The target was a bacterial thioredoxin-like fold domain-containing protein.

Target sequence: MSAGVEILIIESVEPCEQCLRAREVARLVAEKYDGVTVRVISVLDEEADRFGVVMTPTVVVNGVIISVRRAPDPERLERLVRQRLGGVGQ

Starting antibody Fv, numbered sequentially along each chain: VH: QVQLVQSGAEVKKPGSSVKVSCKASGGIFIEHIISWVRQAPGQGLEWMGGILPIAEYTNYAQKFQGRVTITADESTSTAYMELSSLRSEDTAVYYCARGYQGEFPGTLAYWGRGTLVTVSS VL: DIQMTQSPSTLSASVGDRVTITCRASEGVYNNLAWYQQKPGKAPKLLIYKADTLESGVPSRFSGSRSGTEFTLTISSLQPDDFATYYCQQSYNGTSTFGGGTKVEIK

Folding the sequences together gives this model.
Amino acid sequence: MSAGVEILIIESVEPCEQCLRAREVARLVAEKYDGVTVRVISVLDEEADRFGVVMTPTVVVNGVIISVRRAPDPERLERLVRQRLGGVGQ
Amino acid sequence: QVQLVQSGAEVKKPGSSVKVSCKASGGIFIEHIISWVRQAPGQGLEWMGGILPIAEYTNYAQKFQGRVTITADESTSTAYMELSSLRSEDTAVYYCARGYQGEFPGTLAYWGRGTLVTVSS
Amino acid sequence: DIQMTQSPSTLSASVGDRVTITCRASEGVYNNLAWYQQKPGKAPKLLIYKADTLESGVPSRFSGSRSGTEFTLTISSLQPDDFATYYCQQSYNGTSTFGGGTKVEIK
């Protein structure tokens, strides 16, 4: 069983510039590490309701909100992901 | 477990500012929203604003926009609320409160004991 | 800011009564609603979050429900410990708003 990391992006129905940037940043981080997945959902999806945030993009890593209204800093996202990759990231 | 320890009571003159501290323990400090809620004597609860340090995100109730500043210091696990241009109507108990990590993060599961701020001449 | 209209502001009841308190949001907040109990001189205590989920340690006589933008807190059989002031809180849309409160008094 791998210790996986999910990067969840909550974006506007029509993805904004920062939403598209967030997808790009997440994709690049996910390509670097095994066990990282990226999911994109709309602010209108039922799953998004539990976070109570309407400001997009909202980026969530394993259930923890790490950025709102803007794409996360790439270096910071990578650091947070590595920290959460338990058995894989050491 | 989770504790929110607030600074002591203050007496202030109109026109001055007050800065209340809230030292948090338990959990990872930067991953929770710390919110500030006040309650004037005999009145209801009033949300002032909150900060999510990991996201560098701060938001304020419209009523306090321009007078309140909420900050956080990760190295001391302490949040601060500063309210400027004080008036007698600002006399209240000021609470800090902490939400859950992730789901429904604006829910205020943990509360400090409150800090009484009295504004009088 | 989303407004929360809470009613009634004061409620007189006897031990054993079923008590119902309502809050209505000025716009959709989905399930981002919590209920708090506060006794004089104390910080509020979380009772219910996600509109209908009991916080750990809260007695099962408390329940919450949602119908659209209207939310209800119910105490099925009022106990002496339940005389207090109750607040709803929405936390949707990056901000938060409390209802005006409901003081539950002994009849």
């Amino acid at each position: 069983m791998s210790a996986g990391v999910e990067i969840l992006i909550i974006e506007s129905v029509e993805p904004c510039e920062q939403c598209l940037r967030a997808r790009e940043v997440a994709r690049l981080v996910a390509e670097k590490y095994d066990g990282v997945t990226v999911r994109v959902i709309s602010v209108l999806d039922e799953e998004a309701d539990r976070f109570g945030v309407v400001m997009t993009p909202t980026v969530v890593v394993n259930g923890v909100i790490i950025s709102v209204r803007r794409a996360p800093d790439p270096e910071r996202l990578e650091r947070l992901v590595r920290q959460r990759l338990g058995g894989v990231g050491q | 477990q989770v504790q929110l320890v607030q600074s002591g009571a203050e007496v202030k003159k109109p026109g001055s500012s007050v800065k209340v501290s809230c030292k948090a323990s338990g959990g990872i400090f930067i991953e929770h929203i710390i919110s500030w809620v006040r309650q004037a004597p005999g009145q209801g609860l009033e949300w002032m604003g909150g900060i999510l340090p990991i996201a560098e995100y701060t938001n304020y109730a419209q009523k306090f926009q321009g007078r309140v500043t909420i900050t956080a210091d990760e190295s001391t696990s302490t949040a601060y609320m500063e309210l400027s241009s004080l008036r007698s109507e600002d006399t209240a108990v000021y609470y800090c409160a902490r939400g859950y990590q992730g789901e429904f993060p604006g829910t205020l599961a943990y509360w400090g004991r409150g800090t009484l701020v009295t504004v009088s001449s | 800011d989303i407004q929360m209209t809470q009613s009634p502001s004061t409620l007189s009841a006897s031990v054993g009564d079923r008590v119902t308190i309502t809050c209505r949001a000025s716009e959709g907040v989905y399930n981002n609603l919590a209920w708090y109990q506060q006794k004089p001189g104390k910080a509020p205590k979380l009772l219910i979050y996600k509109a209908d989920t009991l916080e750990s340690g809260v007695p099962s006589r408390f329940s919450g429900s949602r119908s659209g933008t209207e939310f209800t807190l119910t105490i099925s059989s009022l106990q002496p410990d339940d005389f207090a002031t109750y607040y709803c809180q929405q936390s949707y849309n990056g901000t938060s708003t409390f209802g005006g409160g409901t003081k539950v008094e002994i009849k």

All structures and binding effects reported here were predicted, and none was measured.

Step 1 combined VH I54Y with VL Y92S and N93L. VH Ile54 had packed against target Ile66 and Leu80, VL Tyr92 had grazed target Gly52 and Val54, and VL Asn93 had rested on Val54. The predicted verdict was a large loss. The new tyrosine added packing on target Arg76, and backbone hydrogen bonds survived, but the leucine lost Val54. That loss, or extra bulk at VH 54, may have been responsible.

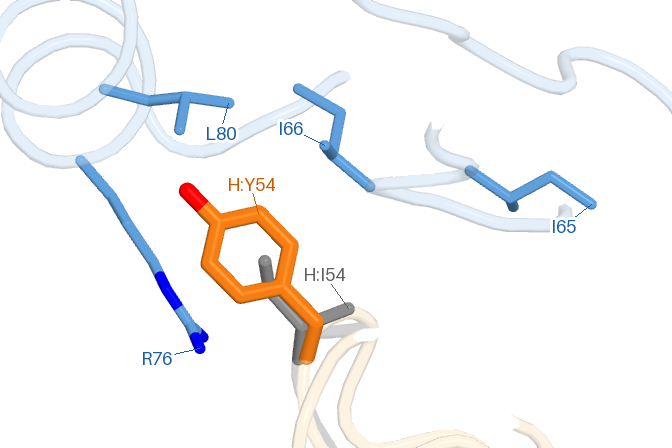
VH I54Y beside target Ile65, Ile66, Arg76 and Leu80, with the old side chain gray, the new one orange and target residues blue. Here and below, any dashes link polar atoms that lie close in one sampled model; a bond that most other predictions lack is treated as absent in the text.

Step 2 introduced VH L52P with VL Y30F and Y92E, replacing residues that lay against target Ile65, lay against Asp49 and brushed Gly52 and Val54, respectively. Computed against the parent, still the starting design, the outcome was strongly negative for binding. No reliable binding arrangement emerged. Proline may have distorted CDR-H2, though its effect was not isolated.

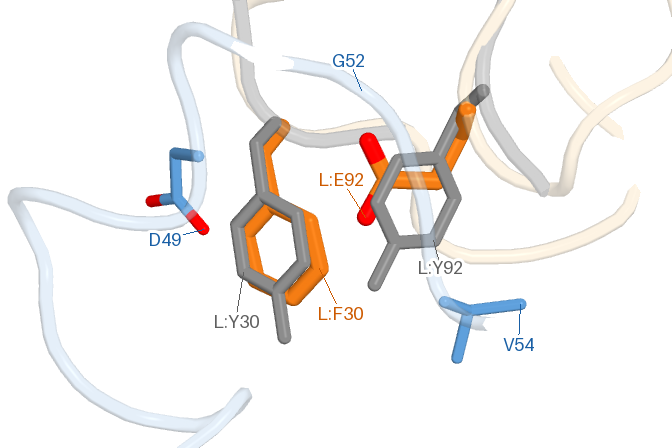
VL Y92E and Y30F, overlaid on the parent's pose, near target Asp49, Gly52 and Val54.

Step 3 made VH I34F and F104Y. Ile34 had no lasting target contact, and Phe104 in CDR-H3 only skimmed target Phe51. Following these substitutions, the complex showed improved predicted binding, and the variant became the parent. VH Tyr104 packed against target Arg50 and formed a backbone-to-backbone hydrogen bond with it. An aromatic ring suits arginine's long, flat-ended side chain, which may explain the gain, although VH Phe34 could have helped indirectly.

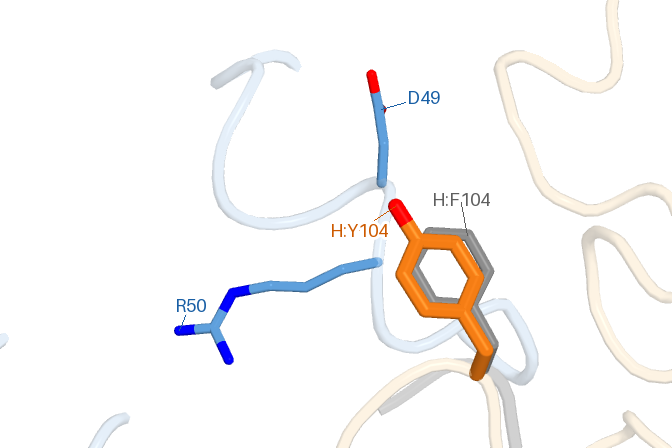
VH F104Y with target Asp49 and Arg50.

Step 4 altered CDR-H2 with VH L52F, A55T and Y57G. The original residues covered target Ile65 (Leu52), Ser67 (Ala55), and Val53, Met55 and Val68 (Tyr57). The modelled verdict was a heavy loss, and the binder could not be placed with confidence. Removing one ring while enlarging two neighbors probably spoiled the fit to this largely nonpolar surface.

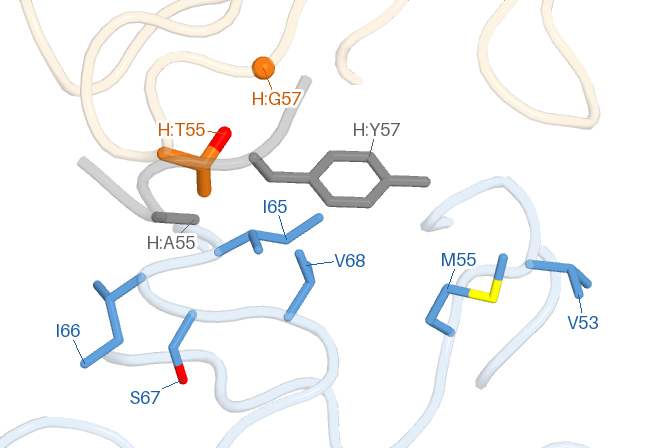
VH A55T and Y57G with target Val53, Met55, Ser67 and Val68.

Step 5 paired VL Y30K and S91V. Tyr30 had rested on target Asp49, while Ser91 scarcely reached target Gly52. The computed outcome was essentially flat, and the parent was retained. VL Lys30 kept the packing and added a salt bridge to Asp49, and the valine remained marginal. The cost of stripping water from the charges may have offset their attraction.

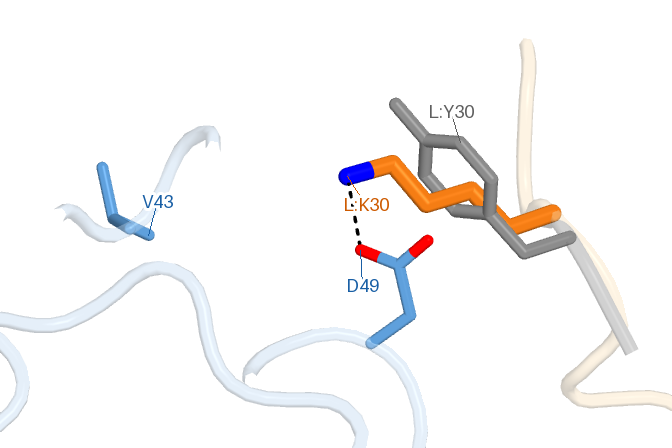
VL Y30K with target Val43 and Asp49.

Step 6 combined VH E103Y with VL Y30S and N32Q. VH Glu103 had packed and formed a salt bridge with target Arg50, VL Tyr30 had contacted target Asp49, and VL Asn32 had hydrogen-bonded to the Asp49 backbone. The resulting complex showed impaired predicted binding. Both VL replacements hydrogen-bonded to Asp49, and the glutamine also packed on target Gly52, but VH Tyr103 hardly reached Arg50. The missing charge pair was the likeliest cause.

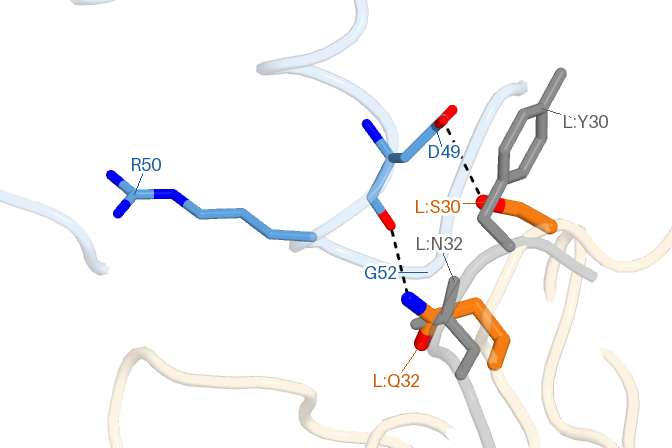
VL N32Q and Y30S with target Asp49, Arg50 and Gly52.

Step 7 introduced VH A55P, at the contact with target Ser67, and VL Y30F and N32Y, at the two CDR-L1 contacts with target Asp49. The predicted verdict was a large loss, with no dependable pose. A constrained CDR-H2 backbone or a bulky ring in place of the asparagine could each have disturbed the fit.

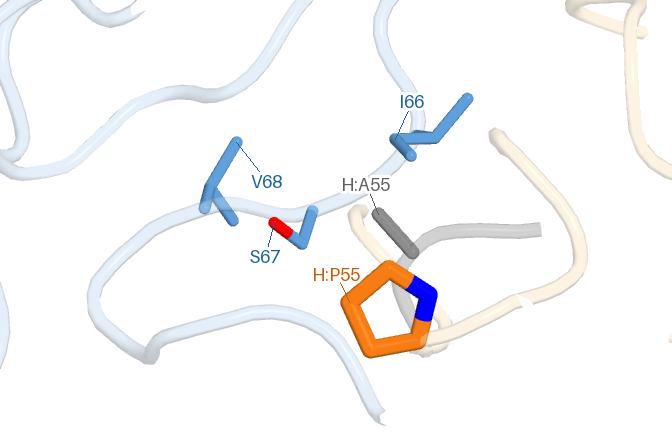
VH A55P with target Ile66, Ser67 and Val68.

Step 8 made VH I28L, at a position without stable target contact, and VL N32P, at the hydrogen bond to the target Asp49 backbone. Relative to the parent, the computed outcome was negative. Neither new residue engaged the target, and the backbone bond between VL Asn93 and target Gly52 also disappeared. Proline cannot donate a hydrogen bond, and its introduction probably loosened the VL contact more widely.

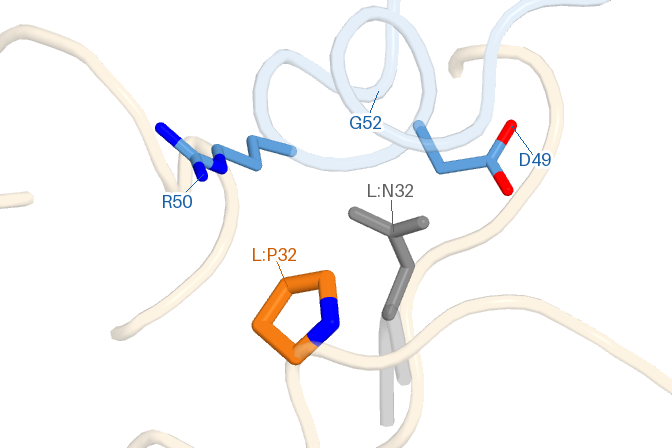
VL N32P with target Asp49, Arg50 and Gly52.

Step 9 introduced VH Y104D and P105Q, whose predecessors packed against target Arg50 and Phe51, respectively. Following the change, modelled binding was severely impaired. The aspartate kept the backbone bond to Arg50 but neither packed against it nor formed a salt bridge. The glutamine lost Phe51 and only brushed target Ile65. This helical patch appeared to favor rings over flexible or charged polar replacements at these two positions.

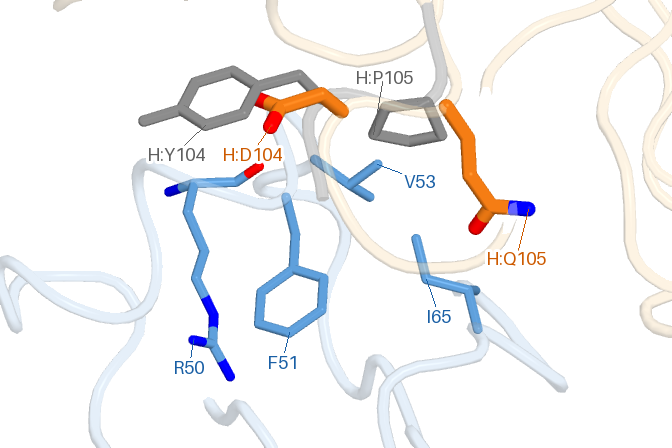
VH P105Q and Y104D with target Arg50, Phe51, Val53 and Ile65.

Step 10 paired VH E31D and E103N. Glu31 had packed on target Val64 and formed a salt bridge with Arg84, while Glu103 was paired with target Arg50. The predicted verdict was a loss. VH Asp31 retained Val64, but both salt bridges vanished. Aspartate was presumably too short to reach its arginine, and asparagine lacked both length and charge.

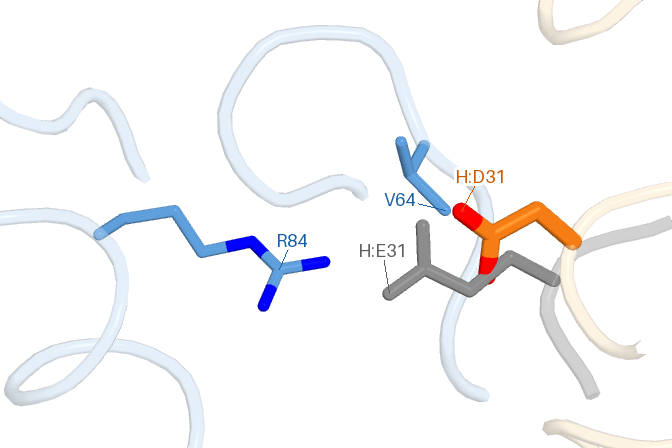
VH E31D with target Val64 and Arg84.

Step 11 made VL S91A and Y92N in CDR-L3. Both original residues lightly touched target Gly52, and Tyr92 also grazed Asp49. The computed outcome was about level with the parent, which was kept. The alanine made no stable contact, the asparagine packed on Gly52, and VL Gly94 lost its backbone bond to Gly52. These changes may have cancelled out.

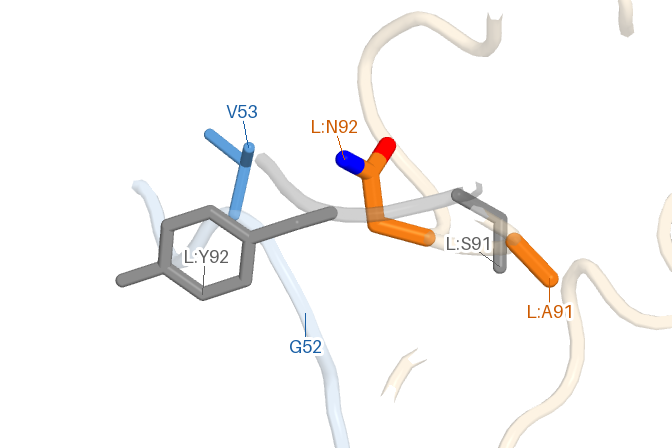
VL Y92N and S91A near target Gly52 and Val53, with the parent overlaid on the variant's pose.

Step 12 introduced VH Q101V and G102K. Gln101 had packed on target Val64, and Gly102 had only faint contact with target Phe51 and Gly63. Following these substitutions, predicted binding improved, and the variant became the parent. The valine kept Val64, while VH Lys102 packed on Gly63 and hydrogen-bonded to the target Asn62 backbone. Its long side chain plausibly reached a loop that glycine could barely engage.

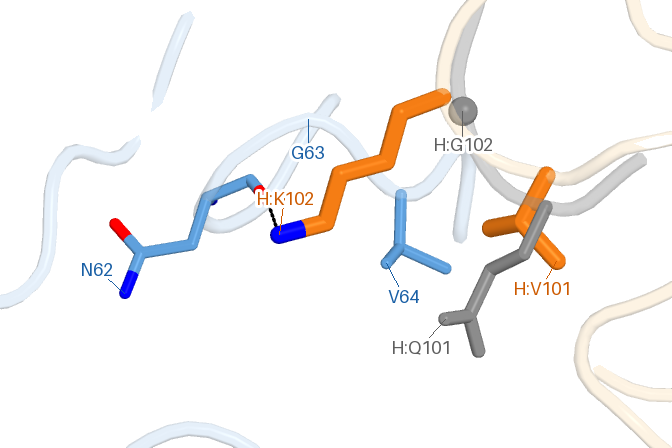
VH G102K and Q101V with target Asn62, Gly63 and Val64.

Step 13 combined the reversion VH V101Q, at the contact with target Val64, with VL T95I, which had no steady partner on the target. The modelled verdict was a loss. The glutamine still packed on Val64 and the isoleucine made no lasting contact, so the contacts left the decline unexplained.

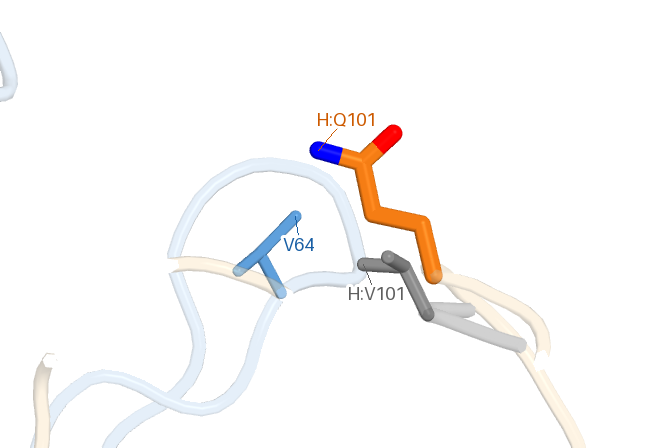
VH V101Q with target Val64.

Step 14 paired VH V101Q with K102Q, replacing the residues that engaged target Val64 and the Asn62–Gly63 loop. Computed against the parent, the outcome was negative. The two glutamines preserved these contacts, including the hydrogen bond. Lysine's positive charge may have strengthened its bond to the backbone, but the two substitutions were not separated.

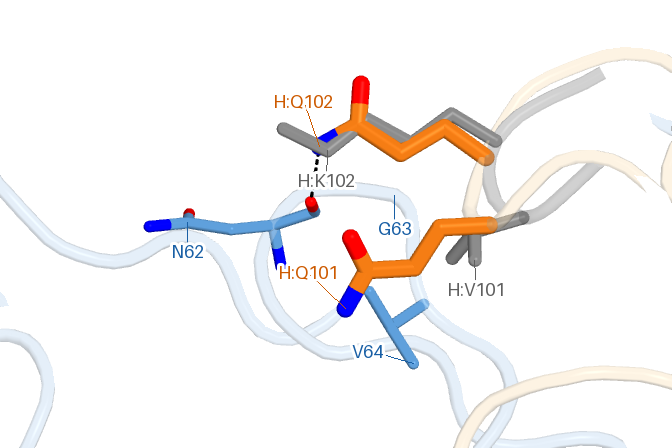
VH K102Q and V101Q with target Asn62, Gly63 and Val64.

Step 15 made VH Y100F, V101Q and A109E. Of the three original residues, only Val101 had steady target contact, with Val64. The complex showed improved predicted binding, and the variant became the parent. VH Gln101 kept Val64, and VH Lys102 now packed on it too. VH Phe100 and Glu109 did not engage the target but may have adjusted the shape of CDR-H3. Glutamine at VH 101 had thus appeared in both gains and losses, and did not alone decide the outcome.

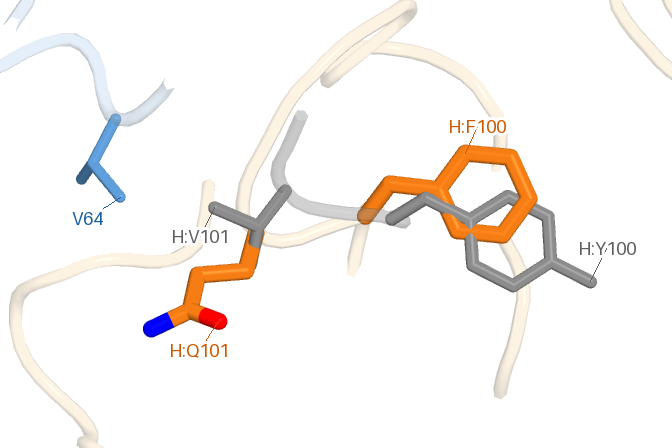
VH V101Q and Y100F with target Val64.

Step 16 introduced VH L52T and I54D with VL Y92F. VH Leu52 had packed on target Ile65, VH Ile54 on Ile66 and Leu80, and VL Tyr92, in this parent, on Gly52 and Val54. The predicted verdict was a large loss, and the binding arrangement became uncertain. Placing polar groups, particularly a carboxylate, against aliphatic target residues was the probable cause.

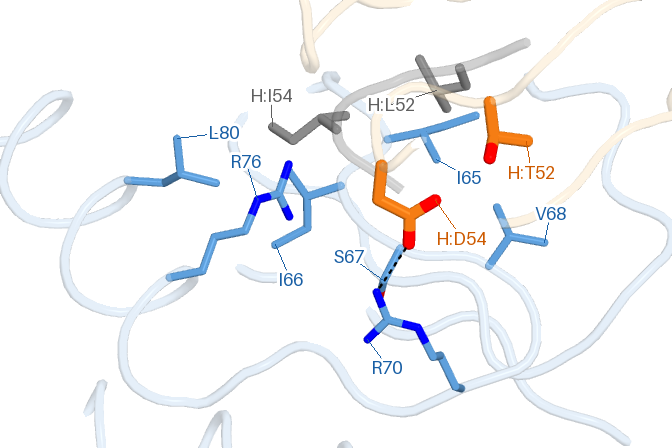
VH I54D and L52T with target Ile65, Ile66, Arg76 and Leu80.

The best design overall came from step 15 and carried VH I34F, Y100F, G102K, F104Y and A109E, with VL unchanged. Its interface was modelled with confidence, and its predicted binding was far better than that of the starting design.

Final sequence: VH: QVQLVQSGAEVKKPGSSVKVSCKASGGIFIEHIFSWVRQAPGQGLEWMGGILPIAEYTNYAQKFQGRVTITADESTSTAYMELSSLRSEDTAVYYCARGFQKEYPGTLEYWGRGTLVTVSS VL: DIQMTQSPSTLSASVGDRVTITCRASEGVYNNLAWYQQKPGKAPKLLIYKADTLESGVPSRFSGSRSGTEFTLTISSLQPDDFATYYCQQSYNGTSTFGGGTKVEIK

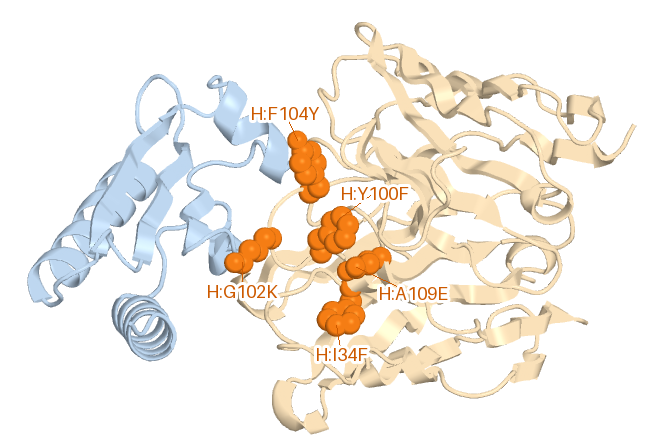
The final complex, with the target pale blue, the binder pale orange and side chains differing from the start as orange spheres.

The predictions favored a nonpolar CDR-H2 over the target's Ile65–Val68 strand and Leu80, with aliphatic VH Leu52 and Ile54, small Ala55 and aromatic Tyr57. They favored glutamates long enough to reach target Arg84 and Arg50, at VH 31 and 103, and the rings of VH Tyr104 and Pro105 against target Arg50 and Phe51. Target Asn62–Val64 was best served by lysine at VH 102, with either glutamine or valine at VH 101. VL Asn32, Asn93 and Gly94 supplied hydrogen bonds to the target backbone at Asp49 and Gly52, while VL 30, 91 and 92 tolerated some variation.

Because substitutions were tested in groups, the cautions remained inferences. The predictions argued against proline, added bulk or polar replacements in the CDR-H2 patch, against shortening or neutralizing the two glutamates, against removing the CDR-H3 rings, and against replacing VL Asn32 with proline or tyrosine.